Student: The target is a bacterial polymerase nucleotidyl transferase domain-containing protein.

Target sequence: MDSRADIIEQLKIFRKNLEKRIHVDRVIFFGSRVSGGPGGDSDIDLIVVSEDFAGKRFRHRPLGFYDYWTLEYPVDFLCYTTEEFDKLKDQVTIVRNAVDTGVEIS

Starting nanobody, numbered sequentially along the chain: EVQLVESGGGLVQAGGSLRLSCAASGSNFIILEIGWYRQAPGKQRVVVASIFFNGKIVYSNSVKGRFTISRDNAKNTVYLQMNSLKPEDTAVYYCWLLDEDMDFYWGQGTQVTVSS

Predicted structure:
Amino acid sequence: MDSRADIIEQLKIFRKNLEKRIHVDRVIFFGSRVSGGPGGDSDIDLIVVSEDFAGKRFRHRPLGFYDYWTLEYPVDFLCYTTEEFDKLKDQVTIVRNAVDTGVEIS
Amino acid sequence: EVQLVESGGGLVQAGGSLRLSCAASGSNFIILEIGWYRQAPGKQRVVVASIFFNGKIVYSNSVKGRFTISRDNAKNTVYLQMNSLKPEDTAVYYCWLLDEDMDFYWGQGTQVTVSS
């Protein structure tokens, strides 16, 4: 089982590869693997922020991202435009929870 | 367009329980996230709990272990089971919904009052 630091380093590589395809504003790693919640077998939860998601339905936005996914963990991608992210982070949503408790992947 | 109708609020003694319900109705919407926030008079809105479309649940630390959020997809209804209630839980509880088009909806709220 990889350490949290090892996972973060692998996520930085994922971000760099994703940046070859879209303009990435932010990537936030959050959820149980960051906060120490229930079970060590939980999915990796990622918020990805990009203007390139504009005009796409939410569930279609991560299409093709799995081509860059090399980590040995399942992942949930929550993909927002910058405008959507800015609105939602100030409201009582999963996005605000992720901003408050998550780790920025630079 | 979506309407949210909350019910189940009321007056209860400390240590007691209430179950809130929120029914979502309308046409042409797909729920991404649905949940509850609360607001006491003169205080900021506080997240309580939510369910994301993939089944992931988030609780605020102040209610974890006491409140349980659940969803009945067949009825487009979300519930909040509130146990071991404390006077600090007194607030108006609002149901809220985020749909796939990123439109945010909220209900009119239901008052919960916990007496000591």
């Amino acid at each position: 089982m990889d350490s949290r630091a090892d996972i973060i380093e692998q996520l930085k590589i994922f971000r760099k590869n994703l940046e070859k395809r879209i303009h990435v504003d932010r990537v936030i790693f959050f959820g149980s693997r960051v906060s120490g919640g229930p079970g060590g077998d939980s999915d990796i939860d990622l918020i990805v922020v990009s203007e390139d998601f504009a005009g796409k339905r939410f569930r279609h936005r991560p299409l093709g991202f799995y081509d860059y996914w090399t980590l040995e963990y399942p992942v949930d991608f929550l993909c927002y435009t910058t405008e959507e992210f800015d609105k939602l982070k100030d409201q009582v949503t999963i996005v605000r929870n992720a901003v408050d408790t998550g780790v920025e992947i630079s | 367009e979506v309407q949210l109708v909350e019910s189940g609020g009321g007056l209860v003694q400390a240590g007691g329980s209430l179950r809130l319900s929120c029914a979502a109705s309308g046409s042409n919407f797909i729920i991404l996230e649905i949940g509850w926030y609360r607001q006491a008079p003169g205080k900021q809105r506080v997240v309580v709990a939510s369910i994301f479309f993939n089944g992931k649940i988030v609780y605020s630390n102040s209610v974890k272990g006491r409140f349980t959020i659940s969803r009945d997809n067949a009825k487009n209804t979300v519930y909040l089971q509130m146990n071991s209630l404390k006077p600090e839980d007194t607030a108006v509880y609002y149901c809220w919904l985020l749909d796939e088009d990123m439109d945010f909806y909220w209900g009119q709220g239901t008052q919960v009052t916990v007496s000591s």

Tutor: Every structure and binding outcome here is a computed estimate, and none has been measured.

Student: What happens when the first round swaps W96→L, L98→W and M102→Y in the binder's CDR3?

Tutor: The variant is predicted to bind much worse. Originally, W96 rests on target V92, L98 on target L88, and M102 on target F58, Y80 and E84. With all three reshaped, the nanobody has no reliable placement, so no single swap can be blamed. The start remains the working design.

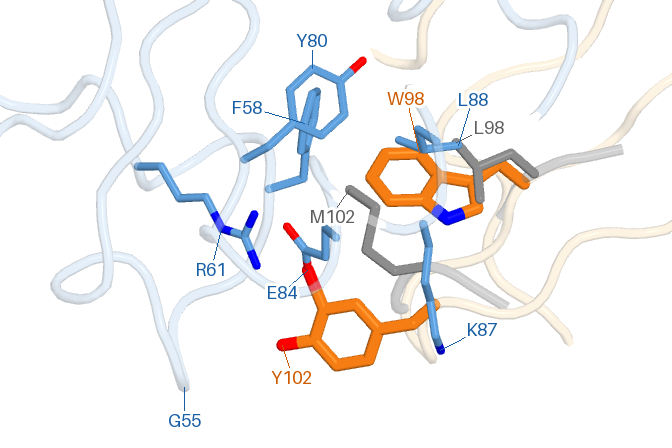
M102→Y and L98→W near target F58, Y80, E84 and L88, with old side chains gray, new ones orange and target residues blue. In every panel, a dashed line is a polar contact in that particular model; the text follows the consensus of the predictions, so the two can differ.

Student: What about L32→M in CDR1, F53→E in CDR2 and F104→M in CDR3?

Tutor: This is predicted to bind better, and all three carry forward. F53 lay against target F58 and R59. E53 keeps those contacts, adds salt bridges to target R57 and R59, and hydrogen-bonds to the R59 backbone. An acid plausibly suits these positive arginines. M32 still meets target F58, while M104 settles against target Q91 and T93, where F104 only grazed Q91. The whole binder also shifts, so the credit is shared.

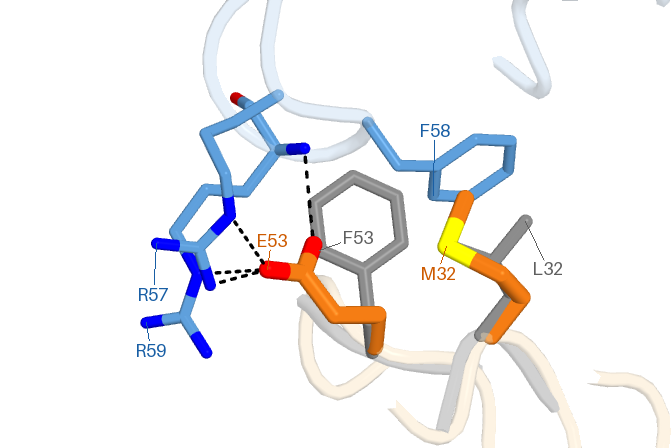
F53→E and L32→M by target R57, F58 and R59, with the old binder laid onto the new pose.

Student: On top of that, N54→Q in CDR2 and M102→V?

Tutor: The pair is predicted to bind much better and joins the working design. Like N54, Q54 lies against target F58 and R59 and hydrogen-bonds to the backbone of target F77. V102 gives up methionine's contact with target Y80, keeps E84 and L88, and gains K87, including a hydrogen bond from its own backbone. A compact side chain may sit better against this helix, although binder D101 and D103 lose their bonds to target K87.

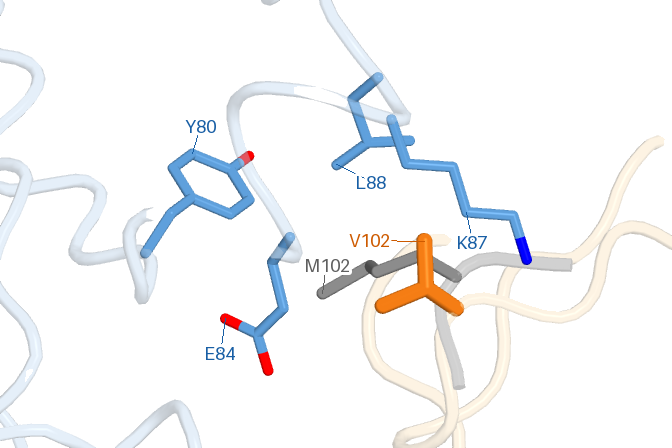
M102→V beside target Y80, E84, K87 and L88.

Student: Suppose we take E33→I in CDR1 with V102→K.

Tutor: Then it is predicted to bind much worse, with no dependable pose. E33 only brushed target I94, whereas V102 nestled among target E84, K87 and L88. A long, positive lysine might be unwelcome beside that K87, but the isoleucine could also be responsible.

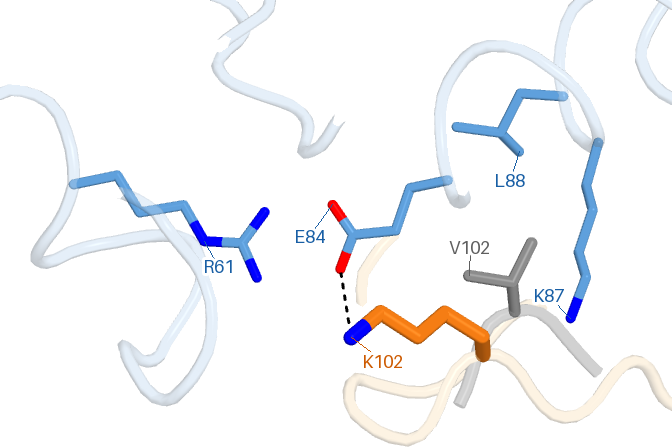
V102→K near target R61, E84, K87 and L88.

Student: And returning to two starting residues, with M32→L and V102→M?

Tutor: That is predicted to bind worse, so M32 and V102 stay. L32 still meets target F58, and M102 adds target Y80 to valine's contacts. Binder D103 even regains its salt bridge to target K87. However, binder I30 and E53 lose their snug contact with target R57, and E53 its hydrogen bond to the target R59 backbone. Those losses may outweigh the gains.

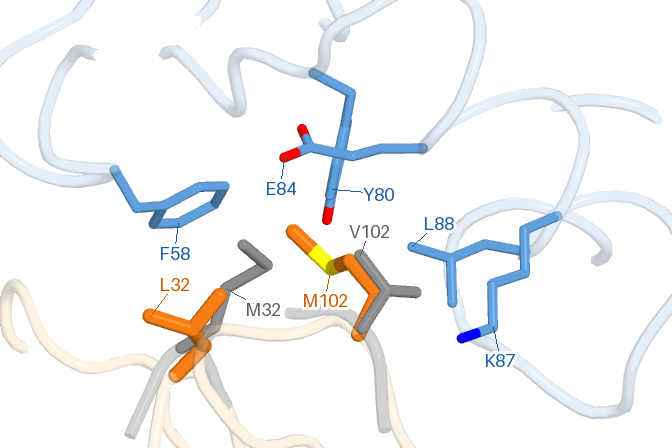
V102→M and M32→L with target F58, Y80, E84, K87 and L88.

Student: How do K56→A in CDR2 and E100→S in CDR3 fare?

Tutor: They give a design that is predicted to bind better, and both are kept. K56 formed salt bridges with target D45 and D76, while A56 simply rests against D76. Position 100 skims target E84 before and after. Elsewhere, binder V58 gains target F30, and binder K64 hydrogen-bonds to target S32. Perhaps trimming the lysine lets that side settle, or removing an acid near target E84 eases repulsion.

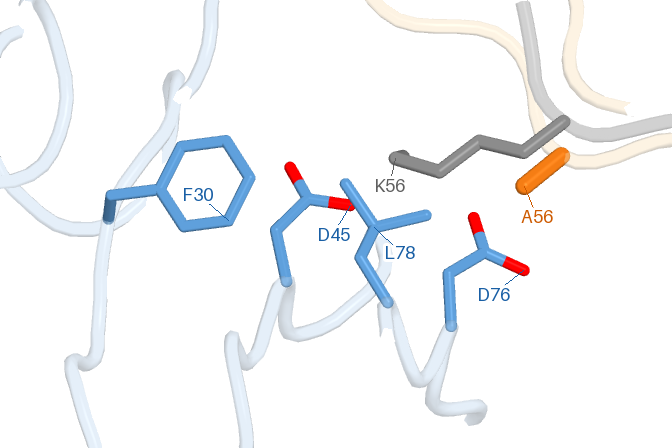
K56→A among target F30, D45, D76 and L78.

Student: What do F52→T in CDR2 and L98→Y do?

Tutor: The result is predicted to bind much worse, and its placement is uncertain. F52 covered a hydrophobic patch of target F58, L78 and I94, which a small, polar threonine probably cannot fill. Tyrosine may also be too bulky where L98 met target L88.

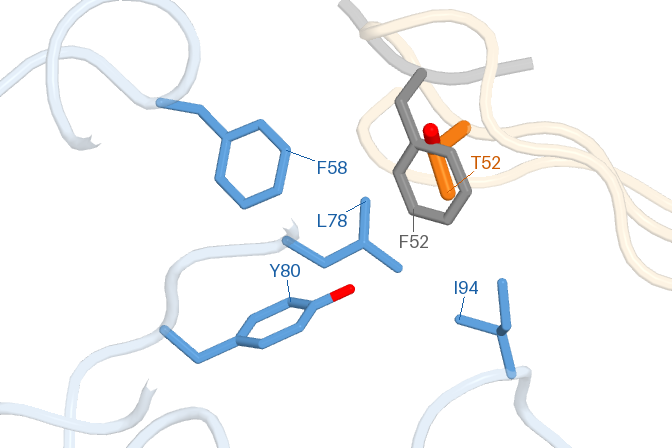
F52→T facing target F58, L78, Y80 and I94.

Student: Next is M32→L with E53→Y and M104→F.

Tutor: This combination is predicted to bind much worse, and no trustworthy pose emerges. M32 touched target F58 and M104 target Q91. E53 held a salt bridge to target R57 and a hydrogen bond to the R59 backbone. Neutral tyrosine cannot supply that charge pairing, which may be part of the cost.

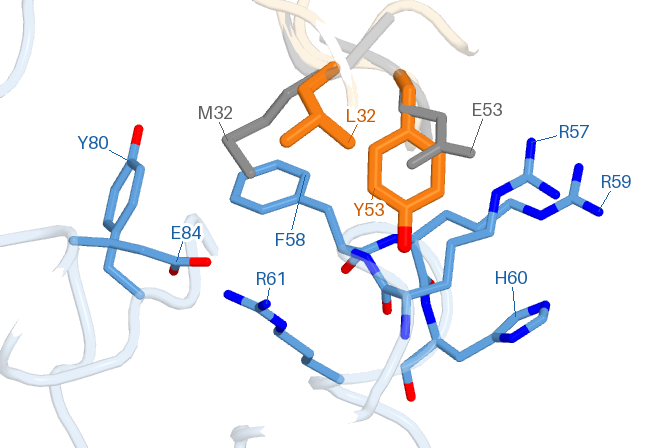
E53→Y and M32→L near target R57, F58 and R59, with the variant laid onto the earlier design's pose.

Student: What if F52→A comes with D103→Y and M104→Q in CDR3?

Tutor: It is predicted to bind much worse. Alanine removes the ring that covered target F58, L78 and I94. In the working design D103 again pairs with target K87, and tyrosine removes that charge, while glutamine replaces the methionine against target Q91. The pose is too uncertain to show which matters most.

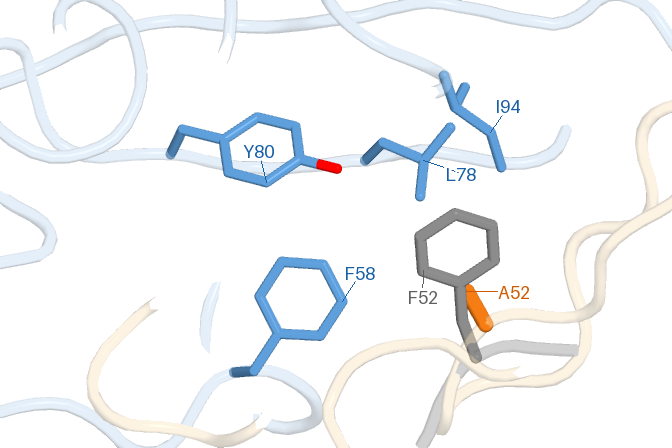
F52→A opposite target F58, L78, Y80 and I94.

Student: How about E53→R, Q54→G and M104→F?

Tutor: Here the nanobody is predicted to bind much worse and finds no convincing position. Arginine would bring positive charge toward target R57 and R59, where E53 offered a complementary acid. Glycine removes the side chain that lay along target F58 and R59, and may loosen the loop. The effect of replacing M104 at target Q91 cannot be separated out.

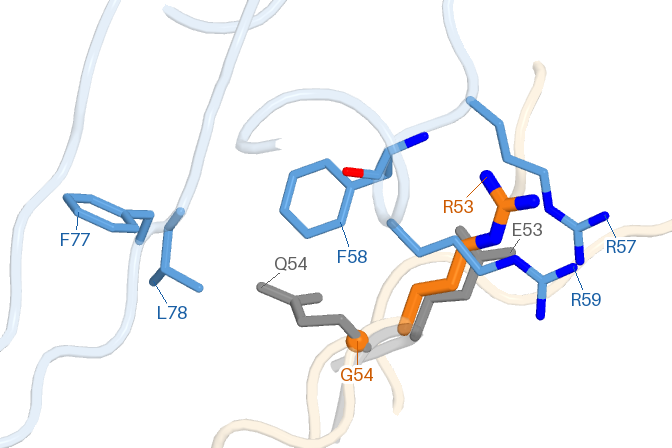
E53→R and Q54→G by target R57, F58, R59 and F77, with the variant laid onto the earlier design's pose.

Student: And F52→L together with D103→Q?

Tutor: Despite the modest chemical changes, this is predicted to bind much worse, without a credible pose. Leucine is hydrophobic but lacks the broad ring that spanned target F58, L78 and I94. Glutamine is polar but cannot form D103's salt bridge with target K87. Either could matter.

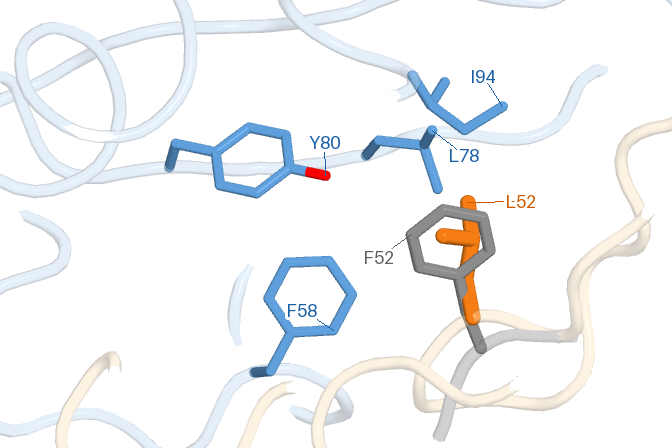
F52→L near target F58, L78, Y80 and I94, with the variant laid onto the earlier design's pose.

Student: What comes of E53→P, with D101→E in CDR3?

Tutor: The variant is predicted to bind much worse. P53 touches target F58 but loses glutamate's links to R57 and R59, and binder I30 also comes away from target R57. D101 only grazed target K87, and E101 has no lasting contact. Losing hold of the arginines seems the likelier cause.

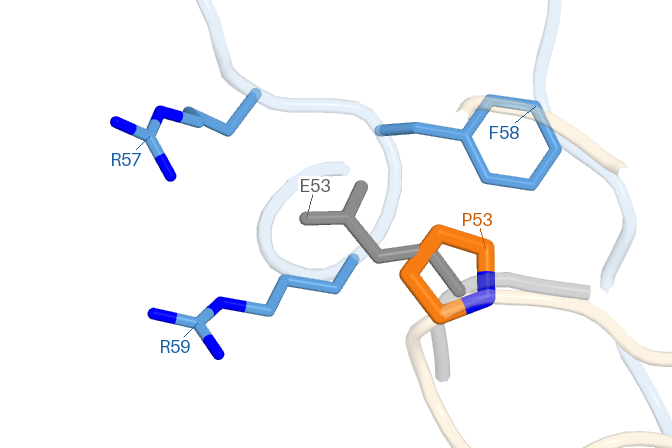
E53→P beside target R57, F58 and R59.

Student: Now I30→H in CDR1 and S100→N?

Tutor: That pair is predicted to bind worse. I30 sat firmly against target R57, which H30 only brushes. N100 skims target R57 and F58 as well as E84, which serine already grazed. Binder K64 gains a hydrogen bond to target S42, but this apparently does not offset the looser fit at R57.

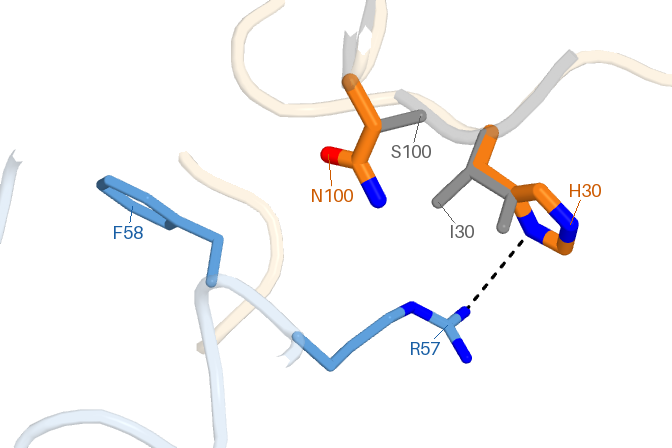
I30→H and S100→N near target R57 and F58.

Student: What happens with S50→G and V58→I in CDR2?

Tutor: The design is predicted to bind much worse. G50 loses serine's light touch on target I94, and I58 keeps target F30 but trades I94 for D45. Binder Y37 moves its hydrogen bond from the backbone of target V92 to that of I94. The seating around I94 may be disturbed, though the contacts do not explain so large a drop.

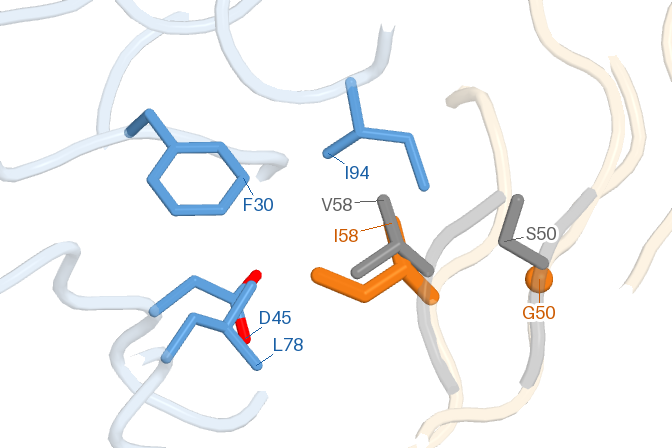
V58→I and S50→G with target F30, D45, L78 and I94.

Student: And D101→Y plus D103→M?

Tutor: This too is predicted to bind much worse, with its pose unresolved. Both aspartates were near target K87, D101 in glancing contact and D103 in a salt bridge. Larger, neutral replacements remove their attraction to that lysine and might also reshape CDR3.

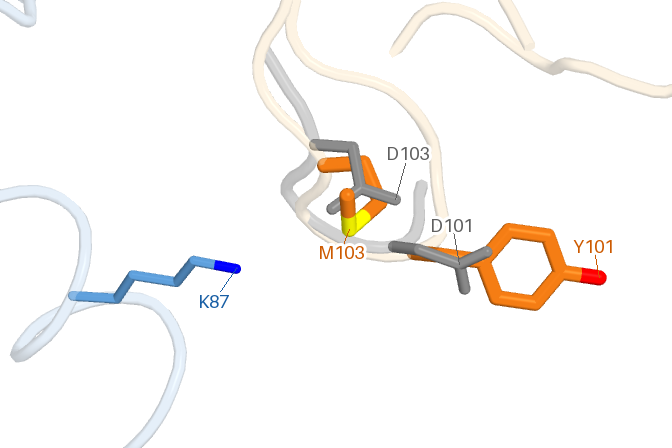
D103→M and D101→Y near target K87.

Student: What about E53→Q with D103→L?

Tutor: The outcome is a variant predicted to bind much worse, with no reliable placement. Glutamine has nearly glutamate's shape but no charge to pair with target R57, and leucine cannot replace D103's salt bridge to target K87. That suggests charge matters at one or both sites.

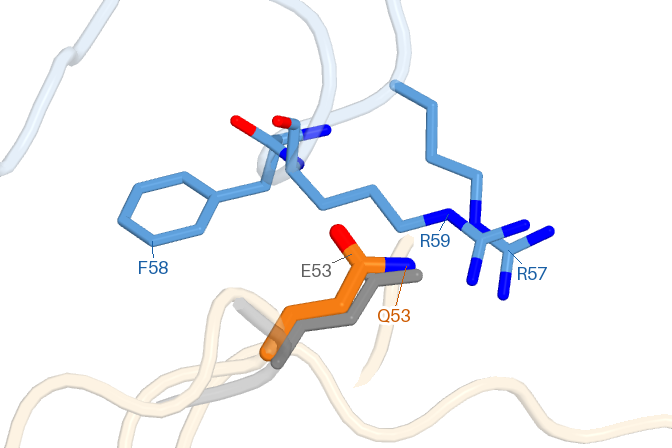
E53→Q by target R57, F58 and R59, with the variant laid onto the earlier design's pose.

Student: And E53→Y paired with V102→M?

Tutor: Together they are predicted to bind much worse, and the pose is again uncertain. Tyrosine removes the acid facing target R57, while methionine lengthens the side chain against target E84, K87 and L88. M102 allowed a well-defined pose in earlier designs, so I suspect position 53 more.

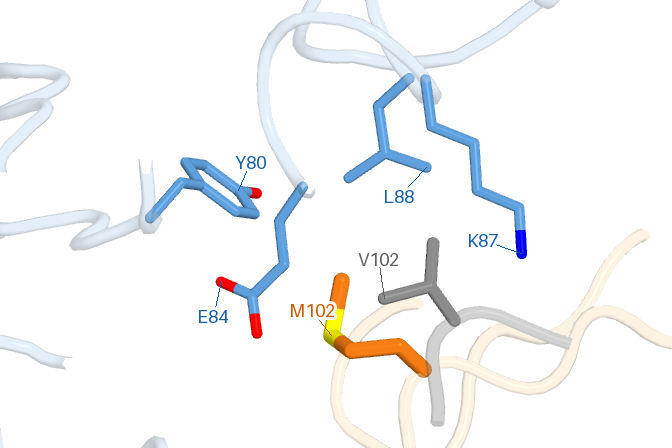
V102→M among target Y80, E84, K87 and L88.

Student: Which design comes out best overall?

Tutor: The working design from round six, carrying L32→M, F53→E, N54→Q, K56→A, E100→S, M102→V and F104→M. It is predicted to bind much better than the start, with a confidently modelled interface.

Final sequence: EVQLVESGGGLVQAGGSLRLSCAASGSNFIIMEIGWYRQAPGKQRVVVASIFEQGAIVYSNSVKGRFTISRDNAKNTVYLQMNSLKPEDTAVYYCWLLDSDVDMYWGQGTQVTVSS

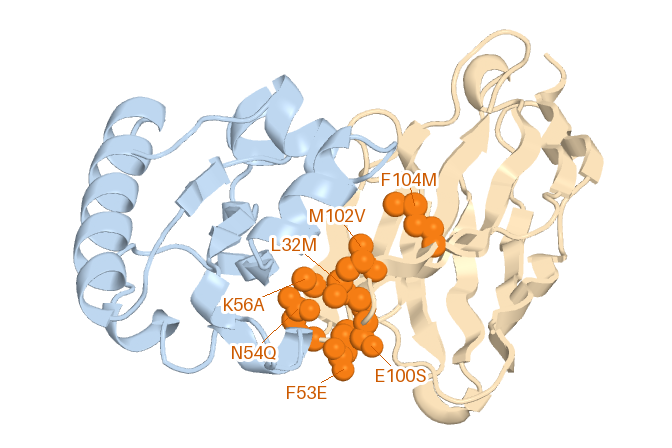
The whole final complex, with the target pale blue, the binder pale orange and side chains that differ from the start as orange spheres.

Student: So what does this target want from a binder?

Tutor: Every round changed several residues, so single-position preferences are inferences. The predictions favor a hydrophobic center, with binder F52 over target F58, L78 and I94, flanked by binder M32 and V58. At target R57 and R59 they favor an acid at binder position 53, supported by I30 and by Q54, which also hydrogen-bonds to the backbone of target F77.

Against target E84, K87 and L88, they favor a compact valine at binder position 102, leucine at 98 and an acid at 103, though round three improved while losing that acid's salt bridge. Binder M104 covers target Q91, and binder Y37 bonds to the backbone of target V92. Small residues do well at binder positions 56 and 100, even at the cost of K56's salt bridges.

The predictions argue against shrinking binder F52, removing or reversing the charge at 53, neutralizing D103, putting large aromatics at 98, or placing long or bulky side chains at 102.